Designing an antibody Fv against a mycobacterial transcriptional regulatory protein

The binder covers a surface of helices and loops on a transcriptional regulatory protein from Mycobacteriaceae. This patch includes a glycine-containing turn between helices and several charged side chains, many of them arginines.

Target sequence: MATTKPDKLRDRQLVELRNAYEGGASIRTLAASTGRSYGSVHSMLRESGVAMRSRGGPNHRTRSR

Starting antibody Fv: VH: QVQLQQSGSELVRPGASVKLSCKASGYTFTSLGVHWVKQRPGQGLEWIGTIVLQSGRKYYDEKFKNKATLTVDTSSSTAFMQLSSLTSEDSAVYFCTRYVYDDETEEPYQYWGQGTLVTVSA VL: QAVVTQESALTTSPGETVTLTCRSSTGAVRLPQIANWVQEKPDHFFTGLIGDGNVRAPGVPARFSGSLIGHKAALTITGAQTEDESVYFCALWYSPPLVFGGGTKLTVL

Co-folded model of the target and the binder:
């Protein structure tokens, strides 16, 4: 699907969420600040291309000390 | 248990470059930035920039855009900061820090490296 | 550029409640500007206290709490102890930049 004029607003919204998330904002904080559901924010973050910060991520990169 | 281990002290001449490293060990979140911070006596903490481990996305404070270059090696979980064209104004302790919020446990973790002293001396 | 302002020094006594503040020059501190609070002890020993504005990091004593009071981020120590004597920094993430306050030196006498 090609980007349209409404998609430019969406792209800006995704960048704003991404930048806040990369600075450490919780999904709950982002939901509260945007008035969106937790699931909606989670979905938008995935759409923005970030790797989610799940503690239980399957290939957690464990390092020796 | 996550640790941020920074490279050792540097004694360098004006005009040279230095490359500092910050290695994360233990549990590592890939989508969060590594912040680099400068501390000189009496001047508090100055943010230099942030690099996001997975994407390599970089953010710089305007004062440091032409001084610092941030890079990462994701395979070793190591962030780097190169400081170029060193002057006495660059003498400071440099820290790496990461803020990590675990959305599943709802716990914030903030990790600080031990600092790297850079001394620029004629 | 944004400036983050903290009290330069505060004095309290053991058992008292003290509140440190963190003001943004851009206006009221509000989501998604997340406030982080960090304690510095000698020599350059930094310990994260509060993240995501108001969530205590694991292992941080319950006497530390983060909040919004009026237009500022705040760190409250309820029942201060002598070991709480430190310098406390707040940092605000403006997506970007990250901006640190000047730090508050807390004396507990």
């Amino acid at each position: 699907m090609a980007t349209t004029k409404p998609d430019k607003l969406r792209d800006r919204q995704l960048v704003e969420l991404r930048n806040a998330y990369e600075g450490g904002a919780s999904i709950r904080t982002l939901a509260a600040s945007t008035g969106r559901s937790y699931g909606s924010v989670h979905s938008m973050l995935r759409e923005s291309g970030v790797a989610m910060r799940s503690r239980g991520g399957p290939n957690h990169r464990t390092r020796s000390r | 248990q996550v640790q941020l281990q920074q490279s050792g002290s540097e004694l360098v001449r004006p005009g040279a470059s230095v490359k500092l490293s910050c290695k994360a060990s233990g549990y590592t979140f890939t989508s969060l930035g590594v912040h680099w911070v400068k501390q000189r006596p009496g001047q508090g903490l100055e943010w230099i920039g942030t690099i996001v481990l997975q994407s390599g996305r970089k953010y710089y404070d305007e004062k440091f855009k032409n001084k610092a270059t941030l890079t990462v090696d994701t395979s070793s979980s190591t962030a780097f900061m190169q400081l170029s064209s060193l002057t006495s104004e660059d003498s400071a302790v440099y820290f790496c820090t990461r803020y990590v919020y675990d959305d599943e446990t709802e716990e914030p973790y903030q990790y600080w490296g031990q600092g790297t002293l850079v001394t620029v001396s004629a | 550029q944004a400036v983050v302002t903290q009290e330069s020094a505060l004095t309290t006594s053991p058992g008292e409640t003290v509140t440190l503040t963190c003001r943004s020059s851009t206006g009221a501190v509000r989501l998604p500007q997340i406030a982080n609070w960090v304690q510095e002890k000698p020599d350059h020993f930094f310990t994260g206290l509060i993240g995501d504005g108001n969530v205590r990091a694991p292992g941080v004593p319950a006497r530390f709490s983060g909040s919004l009071i009026g237009h500022k981020a705040a760190l409250t120590i309820t029942g201060a102890q002598t070991e709480d004597e430190s310098v406390y920094f707040c940092a605000l993430w403006y997506s970007p930049p990250l901006v640190f306050g000047g730090g508050t030196k807390l004396t507990v006498l």

All structures and binding effects here are predicted by computation, and none was measured in an experiment. Numbering is sequential along each chain. Antibody residues are marked heavy or light, and unmarked residues belong to the target. Each design is built from and compared with the template, the best design so far.

1. What happens on mutating heavy leucine 32 to methionine? This CDR-H1 leucine rests against the target's Glu22 and Arg53. Result: The predicted effect is neutral, and the template stays. Methionine only grazes Tyr21 and Glu22, so another nonpolar side chain seems to offer nothing extra here.

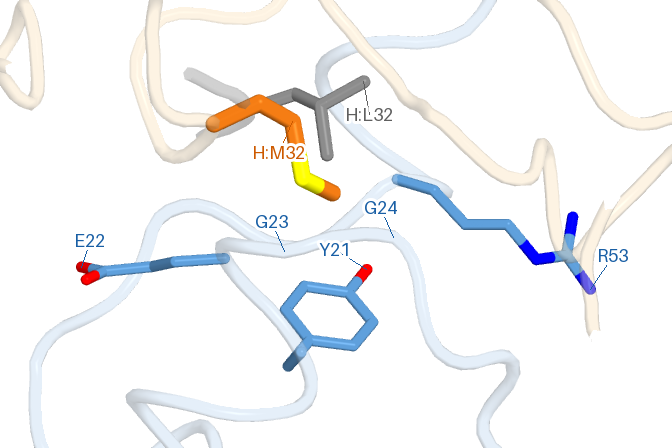
Heavy leucine 32 to methionine, with the old side chain gray, the new one orange and target residues, including Tyr21, Glu22 and Arg53, blue. The close-ups each come from a single predicted structure, whose polar contacts are dashed; some don't hold up in repeat predictions, and the text doesn't count them.

2. What follows from mutating heavy leucine 32 to glutamine and heavy glutamate 104 to threonine? The leucine contacts Glu22 and Arg53, and the CDR-H3 glutamate lies against Ser54. Result: The predicted effect is positive, and this becomes the template. Glutamine sits against Tyr21 and Glu22 and hydrogen-bonds to the Tyr21 backbone, while threonine just brushes Arg53. An amide can satisfy exposed backbone as leucine cannot, which may explain the gain, although neither mutation is tested alone.

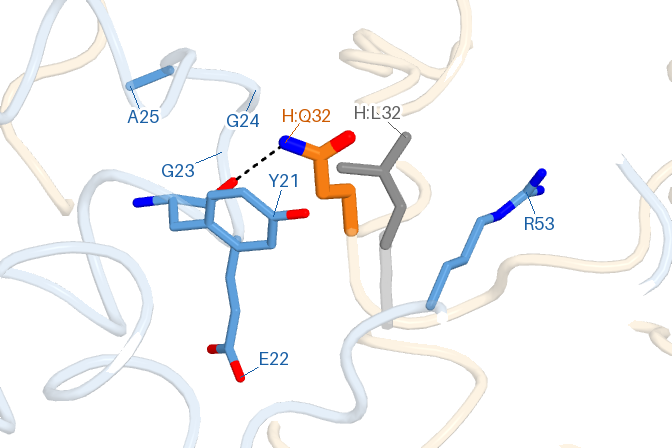
Heavy leucine 32 to glutamine, beside target Tyr21 through Ala25 and Arg53.

3. How does mutating light tyrosine 94 to tryptophan fare? This CDR-L3 tyrosine has no lasting contact with the target. Result: The template is kept, because the predicted effect is negative. Tryptophan reaches Glu16, Ala20 and Leu30, but the binder shifts and light Leu31 leaves Thr29 and Ser33. Fitting the larger ring into these surroundings may cost more than it returns.

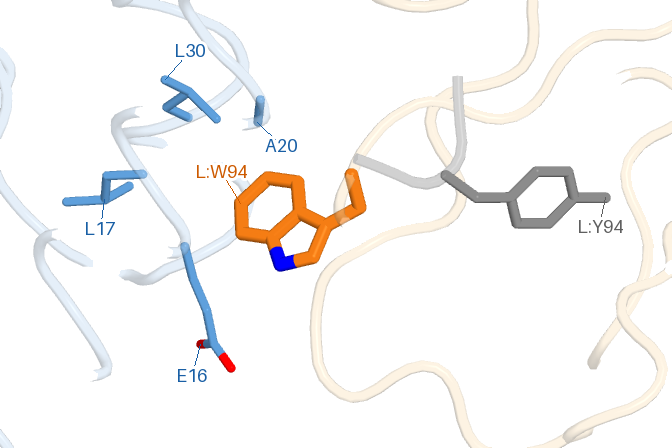
Light tyrosine 94 to tryptophan, with target Glu16, Leu17, Ala20 and Leu30.

4. What comes of mutating heavy glutamine 32 to leucine and light tryptophan 93 to isoleucine? The glutamine bonds to the Tyr21 backbone. The CDR-L3 tryptophan bonds to the Asn19 and Ala20 backbone and covers Ala20 and Gly23. Result: Little change is predicted, and neither mutation is kept. In a shifted pose, leucine meets Arg53 and isoleucine still covers Ala20 and Gly23. Their lost hydrogen bonds bring no net penalty, so the mutations may offset each other.

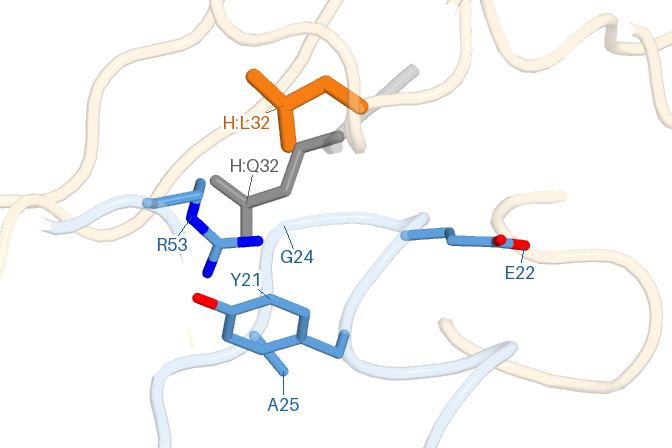
Heavy glutamine 32 to leucine, near target Tyr21, Glu22 and Arg53.

5. What does mutating heavy valine 100 to glycine do? The valine, in CDR-H3, makes no consistent target contact. Result: With a positive predicted effect, this design is the new template. Glycine scarcely reaches Gly24, but heavy Gln32 now lies against Gly24 and bonds to the Ala25 backbone, and heavy Arg57 settles against Glu22. Removing a branched side chain probably lets the target's turn sit closer.

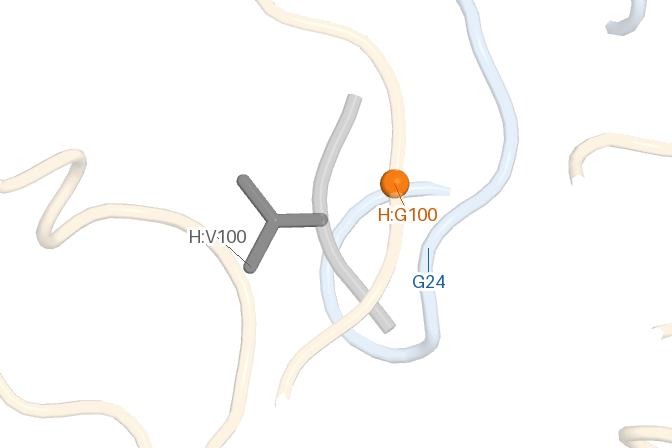
Heavy valine 100 to glycine, next to target Gly24.

6. What about heavy glutamine 54 to phenylalanine with light serine 95 to tyrosine? The CDR-H2 glutamine touches Ala51, while the CDR-L3 serine contacts Asn19 and bonds to it through its own backbone. Result: The pair has a negative predicted effect and is dropped. Tyrosine keeps the Asn19 contacts and adds Ala20, which light Pro32 loses, while phenylalanine finds no stable partner. Losing Ala51 or crowding near Ala20 could be responsible.

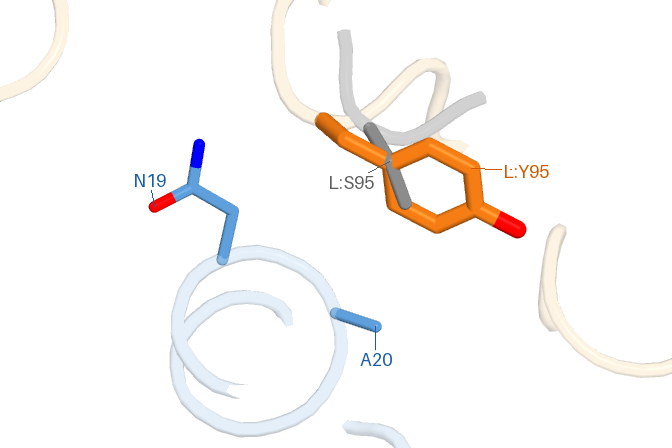
Light serine 95 to tyrosine, beside target Asn19 and Ala20.

7. What is the effect of heavy tyrosine 101 to methionine? This CDR-H3 tyrosine leans on Ser26 and hydrogen-bonds to Arg28. Result: The predicted effect is negative, so tyrosine stays. Methionine keeps the Ser26 contact and its backbone bonds to Arg53, but the Arg28 bond disappears, as do those from heavy Gln32 to Tyr21 and Ala25. A ring with a polar group may help position this part of the interface.

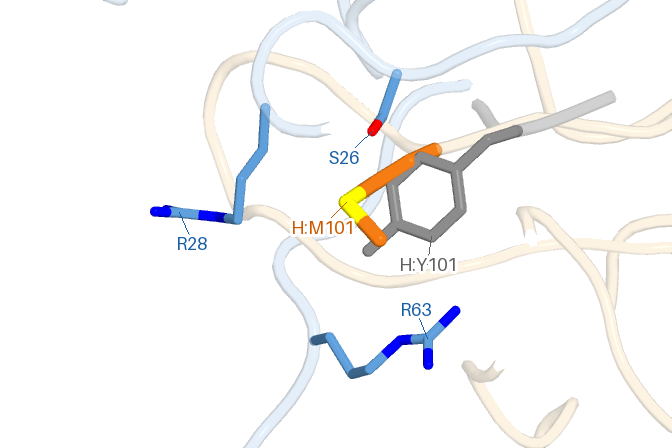
Heavy tyrosine 101 to methionine, with target Ser26 and Arg28.

8. How do heavy glycine 33 to glutamate and heavy threonine 105 to lysine act together? The CDR-H1 glycine bonds backbone to backbone with Glu22, and the CDR-H3 threonine has no regular target contact. Result: The predicted effect is strongly negative, and the template stands. The complex cannot be modelled reliably, so new contacts are unknown. Glutamate might crowd the backbone pairing and repel Glu22, though the lysine could also contribute.

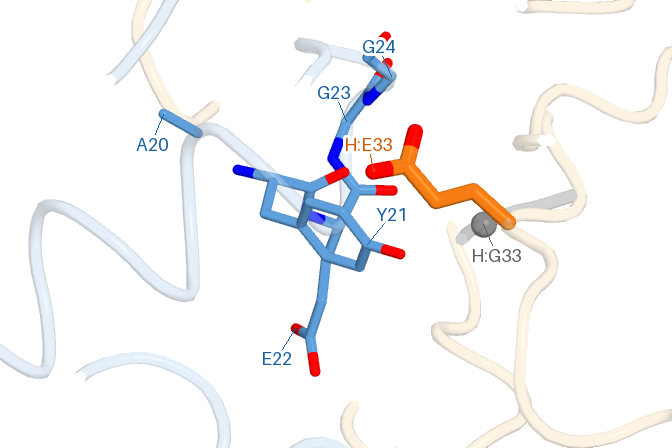
Heavy glycine 33 to glutamate, laid onto the template's pose beside target Ala20 through Gly24.

9. What happens with heavy glutamate 106 to alanine and light proline 32 to valine? The CDR-H3 glutamate grazes Arg55, and the CDR-L1 proline rests on Ala20 and Leu30. Result: A neutral predicted effect leaves the template in place. Alanine has no persistent contact, and valine only skims Ala20, Leu30 and Ser33. Neither original side chain appears essential.

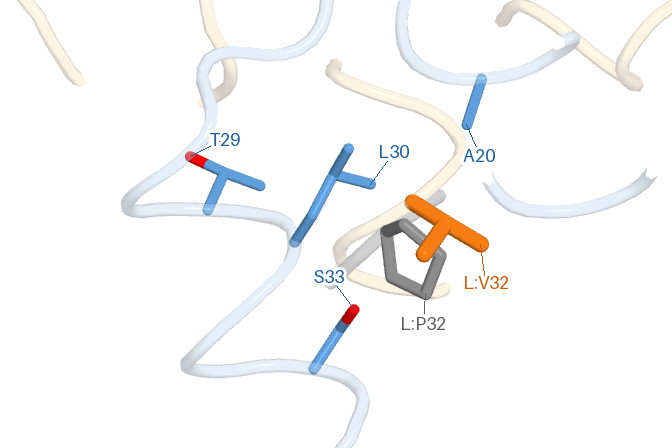
Light proline 32 to valine, near target Ala20, Leu30 and Ser33.

10. What follows from light leucine 31 to phenylalanine and light proline 96 to alanine? The CDR-L1 leucine contacts Thr29 and Ser33, while the CDR-L3 proline brushes Asn19. Result: Predicted binding is about the same, so neither is adopted. Phenylalanine spreads over Glu16, Leu17, Leu30, Ser33 and Thr34, and alanine holds no contact. The binder also moves, and heavy Asp103 loses Ile27 and Tyr38, perhaps cancelling any gain from packing.

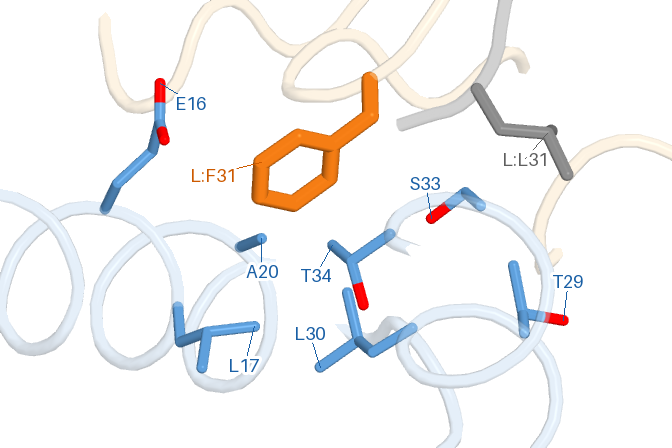
Light leucine 31 to phenylalanine, with target Glu16, Leu17, Thr29, Leu30, Ser33 and Thr34.

11. What comes of combining light tryptophan 93 to isoleucine with light tyrosine 94 to tryptophan? The existing tryptophan covers Ala20 and Gly23 and bonds to the Asn19 backbone, while the tyrosine lacks a stable contact. Result: The predicted effect is positive, and both enter the template. The pose shifts, with isoleucine still on Ala20 and Gly23. The new tryptophan lies across Glu16, Ala20 and Leu30 and bonds backbone to backbone with Ala20. A smaller neighbour plausibly makes room for the ring that was unfavorable in design 3, although heavy Gly100 is now present too.

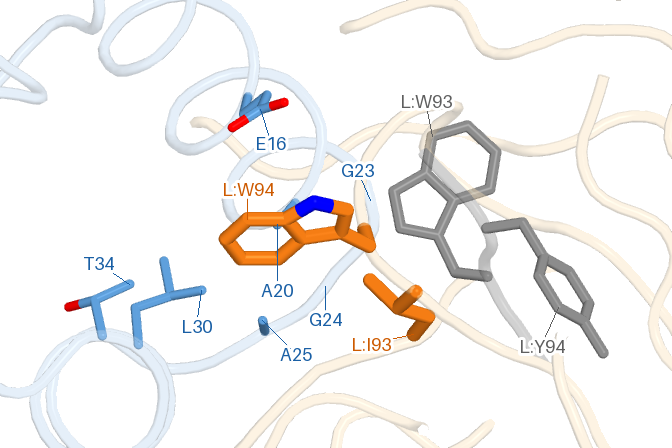
Light tryptophan 93 to isoleucine and light tyrosine 94 to tryptophan, with target Glu16, Ala20, Gly23 and Leu30.

12. How do heavy tyrosine 59 to arginine and light glycine 53 to asparagine fare? The CDR-H2 tyrosine bonds to Arg18 and Glu22 and lies against Asn19 and Glu22. The CDR-L2 glycine just reaches Thr29. Result: Both are discarded after a strongly negative predicted effect. Arginine merely grazes Asn19, asparagine skims Thr29 and Ser33, and the shifted binder loses the backbone bond between light Trp94 and Ala20. Losing the tyrosine's bonds and placing positive charge near Arg18 are plausible causes, but the asparagine may share the cost.

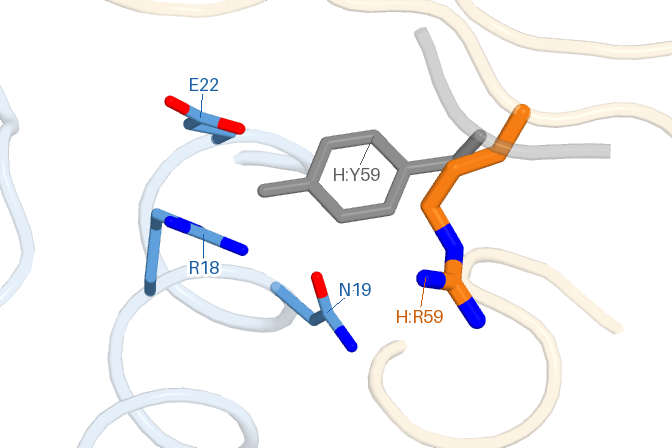
Heavy tyrosine 59 to arginine, beside target Arg18, Asn19 and Glu22.

13. What about heavy glutamine 32 to leucine with light proline 96 to asparagine? The glutamine now bonds to the backbone of Tyr21, Gly24 and Ala25, and the proline lightly touches Asn19. Result: The predicted effect is large and negative, so the template remains. Leucine meets Arg53, asparagine has no lasting contact, and the pose moves. The glutamine's bonding is more extensive than when design 4 removed it, which may make its loss costlier, though the accompanying mutation differs too.

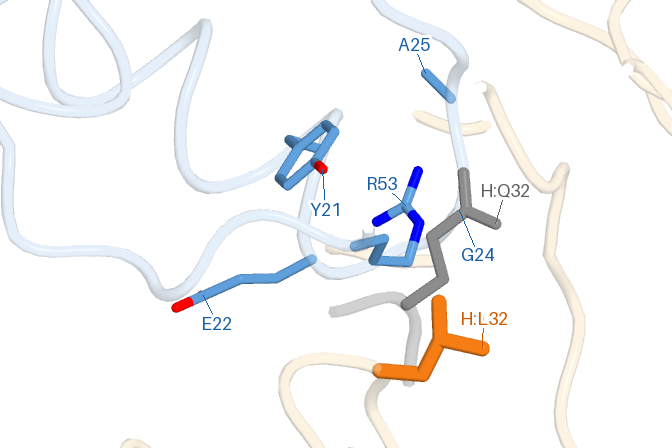
Heavy glutamine 32 to leucine, with target Tyr21, Gly24, Ala25 and Arg53.

14. What do heavy glycine 33 to leucine and heavy tyrosine 101 to phenylalanine do? The glycine pairs with the Glu22 backbone, and the tyrosine contacts Ser26 and bonds to Arg28. Result: This design is set aside, its predicted effect strongly negative. Leucine presses against Glu22 without the backbone bond, and phenylalanine keeps Ser26 but loses Arg28. As the binder shifts, heavy Gln32 loses its bonds to Tyr21 and Ala25. Bulk at heavy position 33 would also fit design 8, but the missing hydroxyl may matter as well.

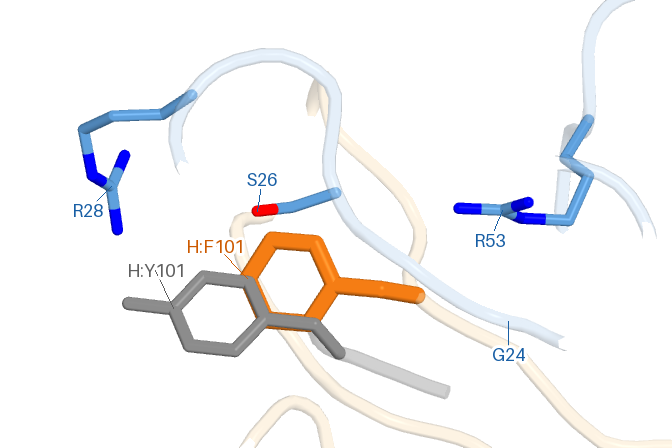
Heavy tyrosine 101 to phenylalanine, near target Ser26, Arg28 and Arg53.

15. What happens with heavy serine 31 to glycine and heavy tyrosine 101 to histidine? The CDR-H1 serine bonds to the Ala51 backbone, and the tyrosine engages Ser26 and Arg28. Result: The predicted effect is neutral, and the template is unchanged. Glycine brushes Glu22 and Ala51. In a shifted pose, histidine contacts Ala25 and Ser26 and bonds to the Gly24 backbone, while its own backbone bonds to Arg53. These contacts may compensate for those lost, including light Asp52's hold on Ser26.

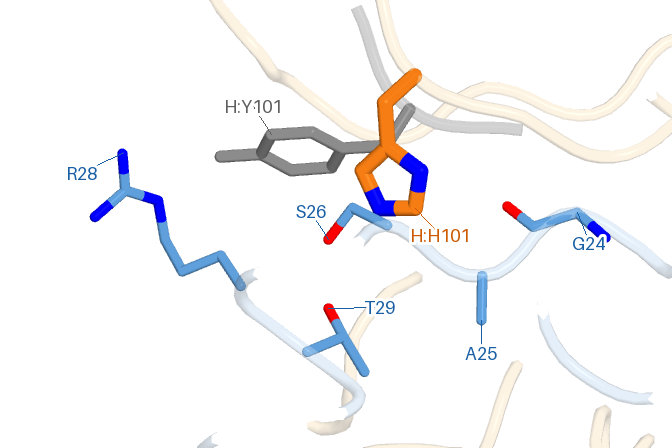
Heavy tyrosine 101 to histidine, with target Gly24, Ala25, Ser26 and Arg28.

Design 11 is the best overall, with a confidently modelled interface and far better predicted binding than the start. It carries heavy leucine 32 to glutamine, heavy valine 100 to glycine, heavy glutamate 104 to threonine, light tryptophan 93 to isoleucine and light tyrosine 94 to tryptophan.

Final sequence: VH: QVQLQQSGSELVRPGASVKLSCKASGYTFTSQGVHWVKQRPGQGLEWIGTIVLQSGRKYYDEKFKNKATLTVDTSSSTAFMQLSSLTSEDSAVYFCTRYGYDDTTEEPYQYWGQGTLVTVSA VL: QAVVTQESALTTSPGETVTLTCRSSTGAVRLPQIANWVQEKPDHFFTGLIGDGNVRAPGVPARFSGSLIGHKAALTITGAQTEDESVYFCALIWSPPLVFGGGTKLTVL

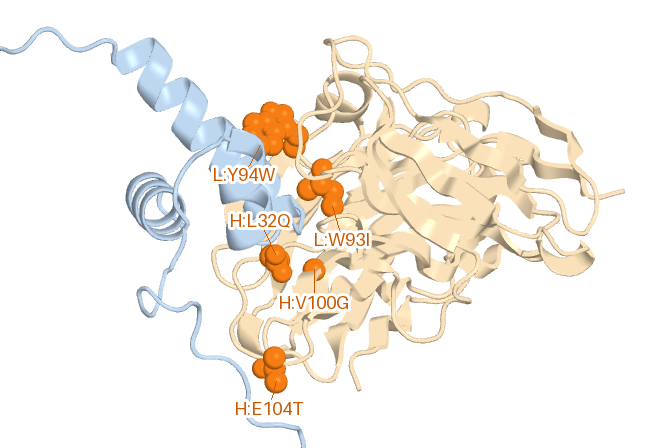
The whole final complex, with the target pale blue, the binder pale orange and side chains that differ from the start as orange spheres.

The predictions favor a binder that fits closely around the target's turn from Tyr21 to Ala25, with glutamine at heavy 32 bonding to its backbone and glycines at heavy 33 and 100 leaving room. Nearby, they favor polar rings: heavy Tyr59 for Arg18 and Glu22, and tyrosine, or possibly histidine, at heavy 101 beside Ser26. In the final model, heavy Arg57 and heavy Asp103 form salt bridges with Glu22 and Arg28 respectively, and light Asp52 bonds to Ser26 and Thr29. Over Glu16, Ala20 and Leu30, light Trp94 is favored when paired with the smaller light Ile93.

The predictions argue against methionine at heavy 101 and, less certainly because the mutations come in pairs, against bulk at heavy 33, arginine at heavy 59 and leucine in place of a fully bonded heavy Gln32. A larger aromatic ring does not by itself improve predicted binding when its new contacts displace existing ones.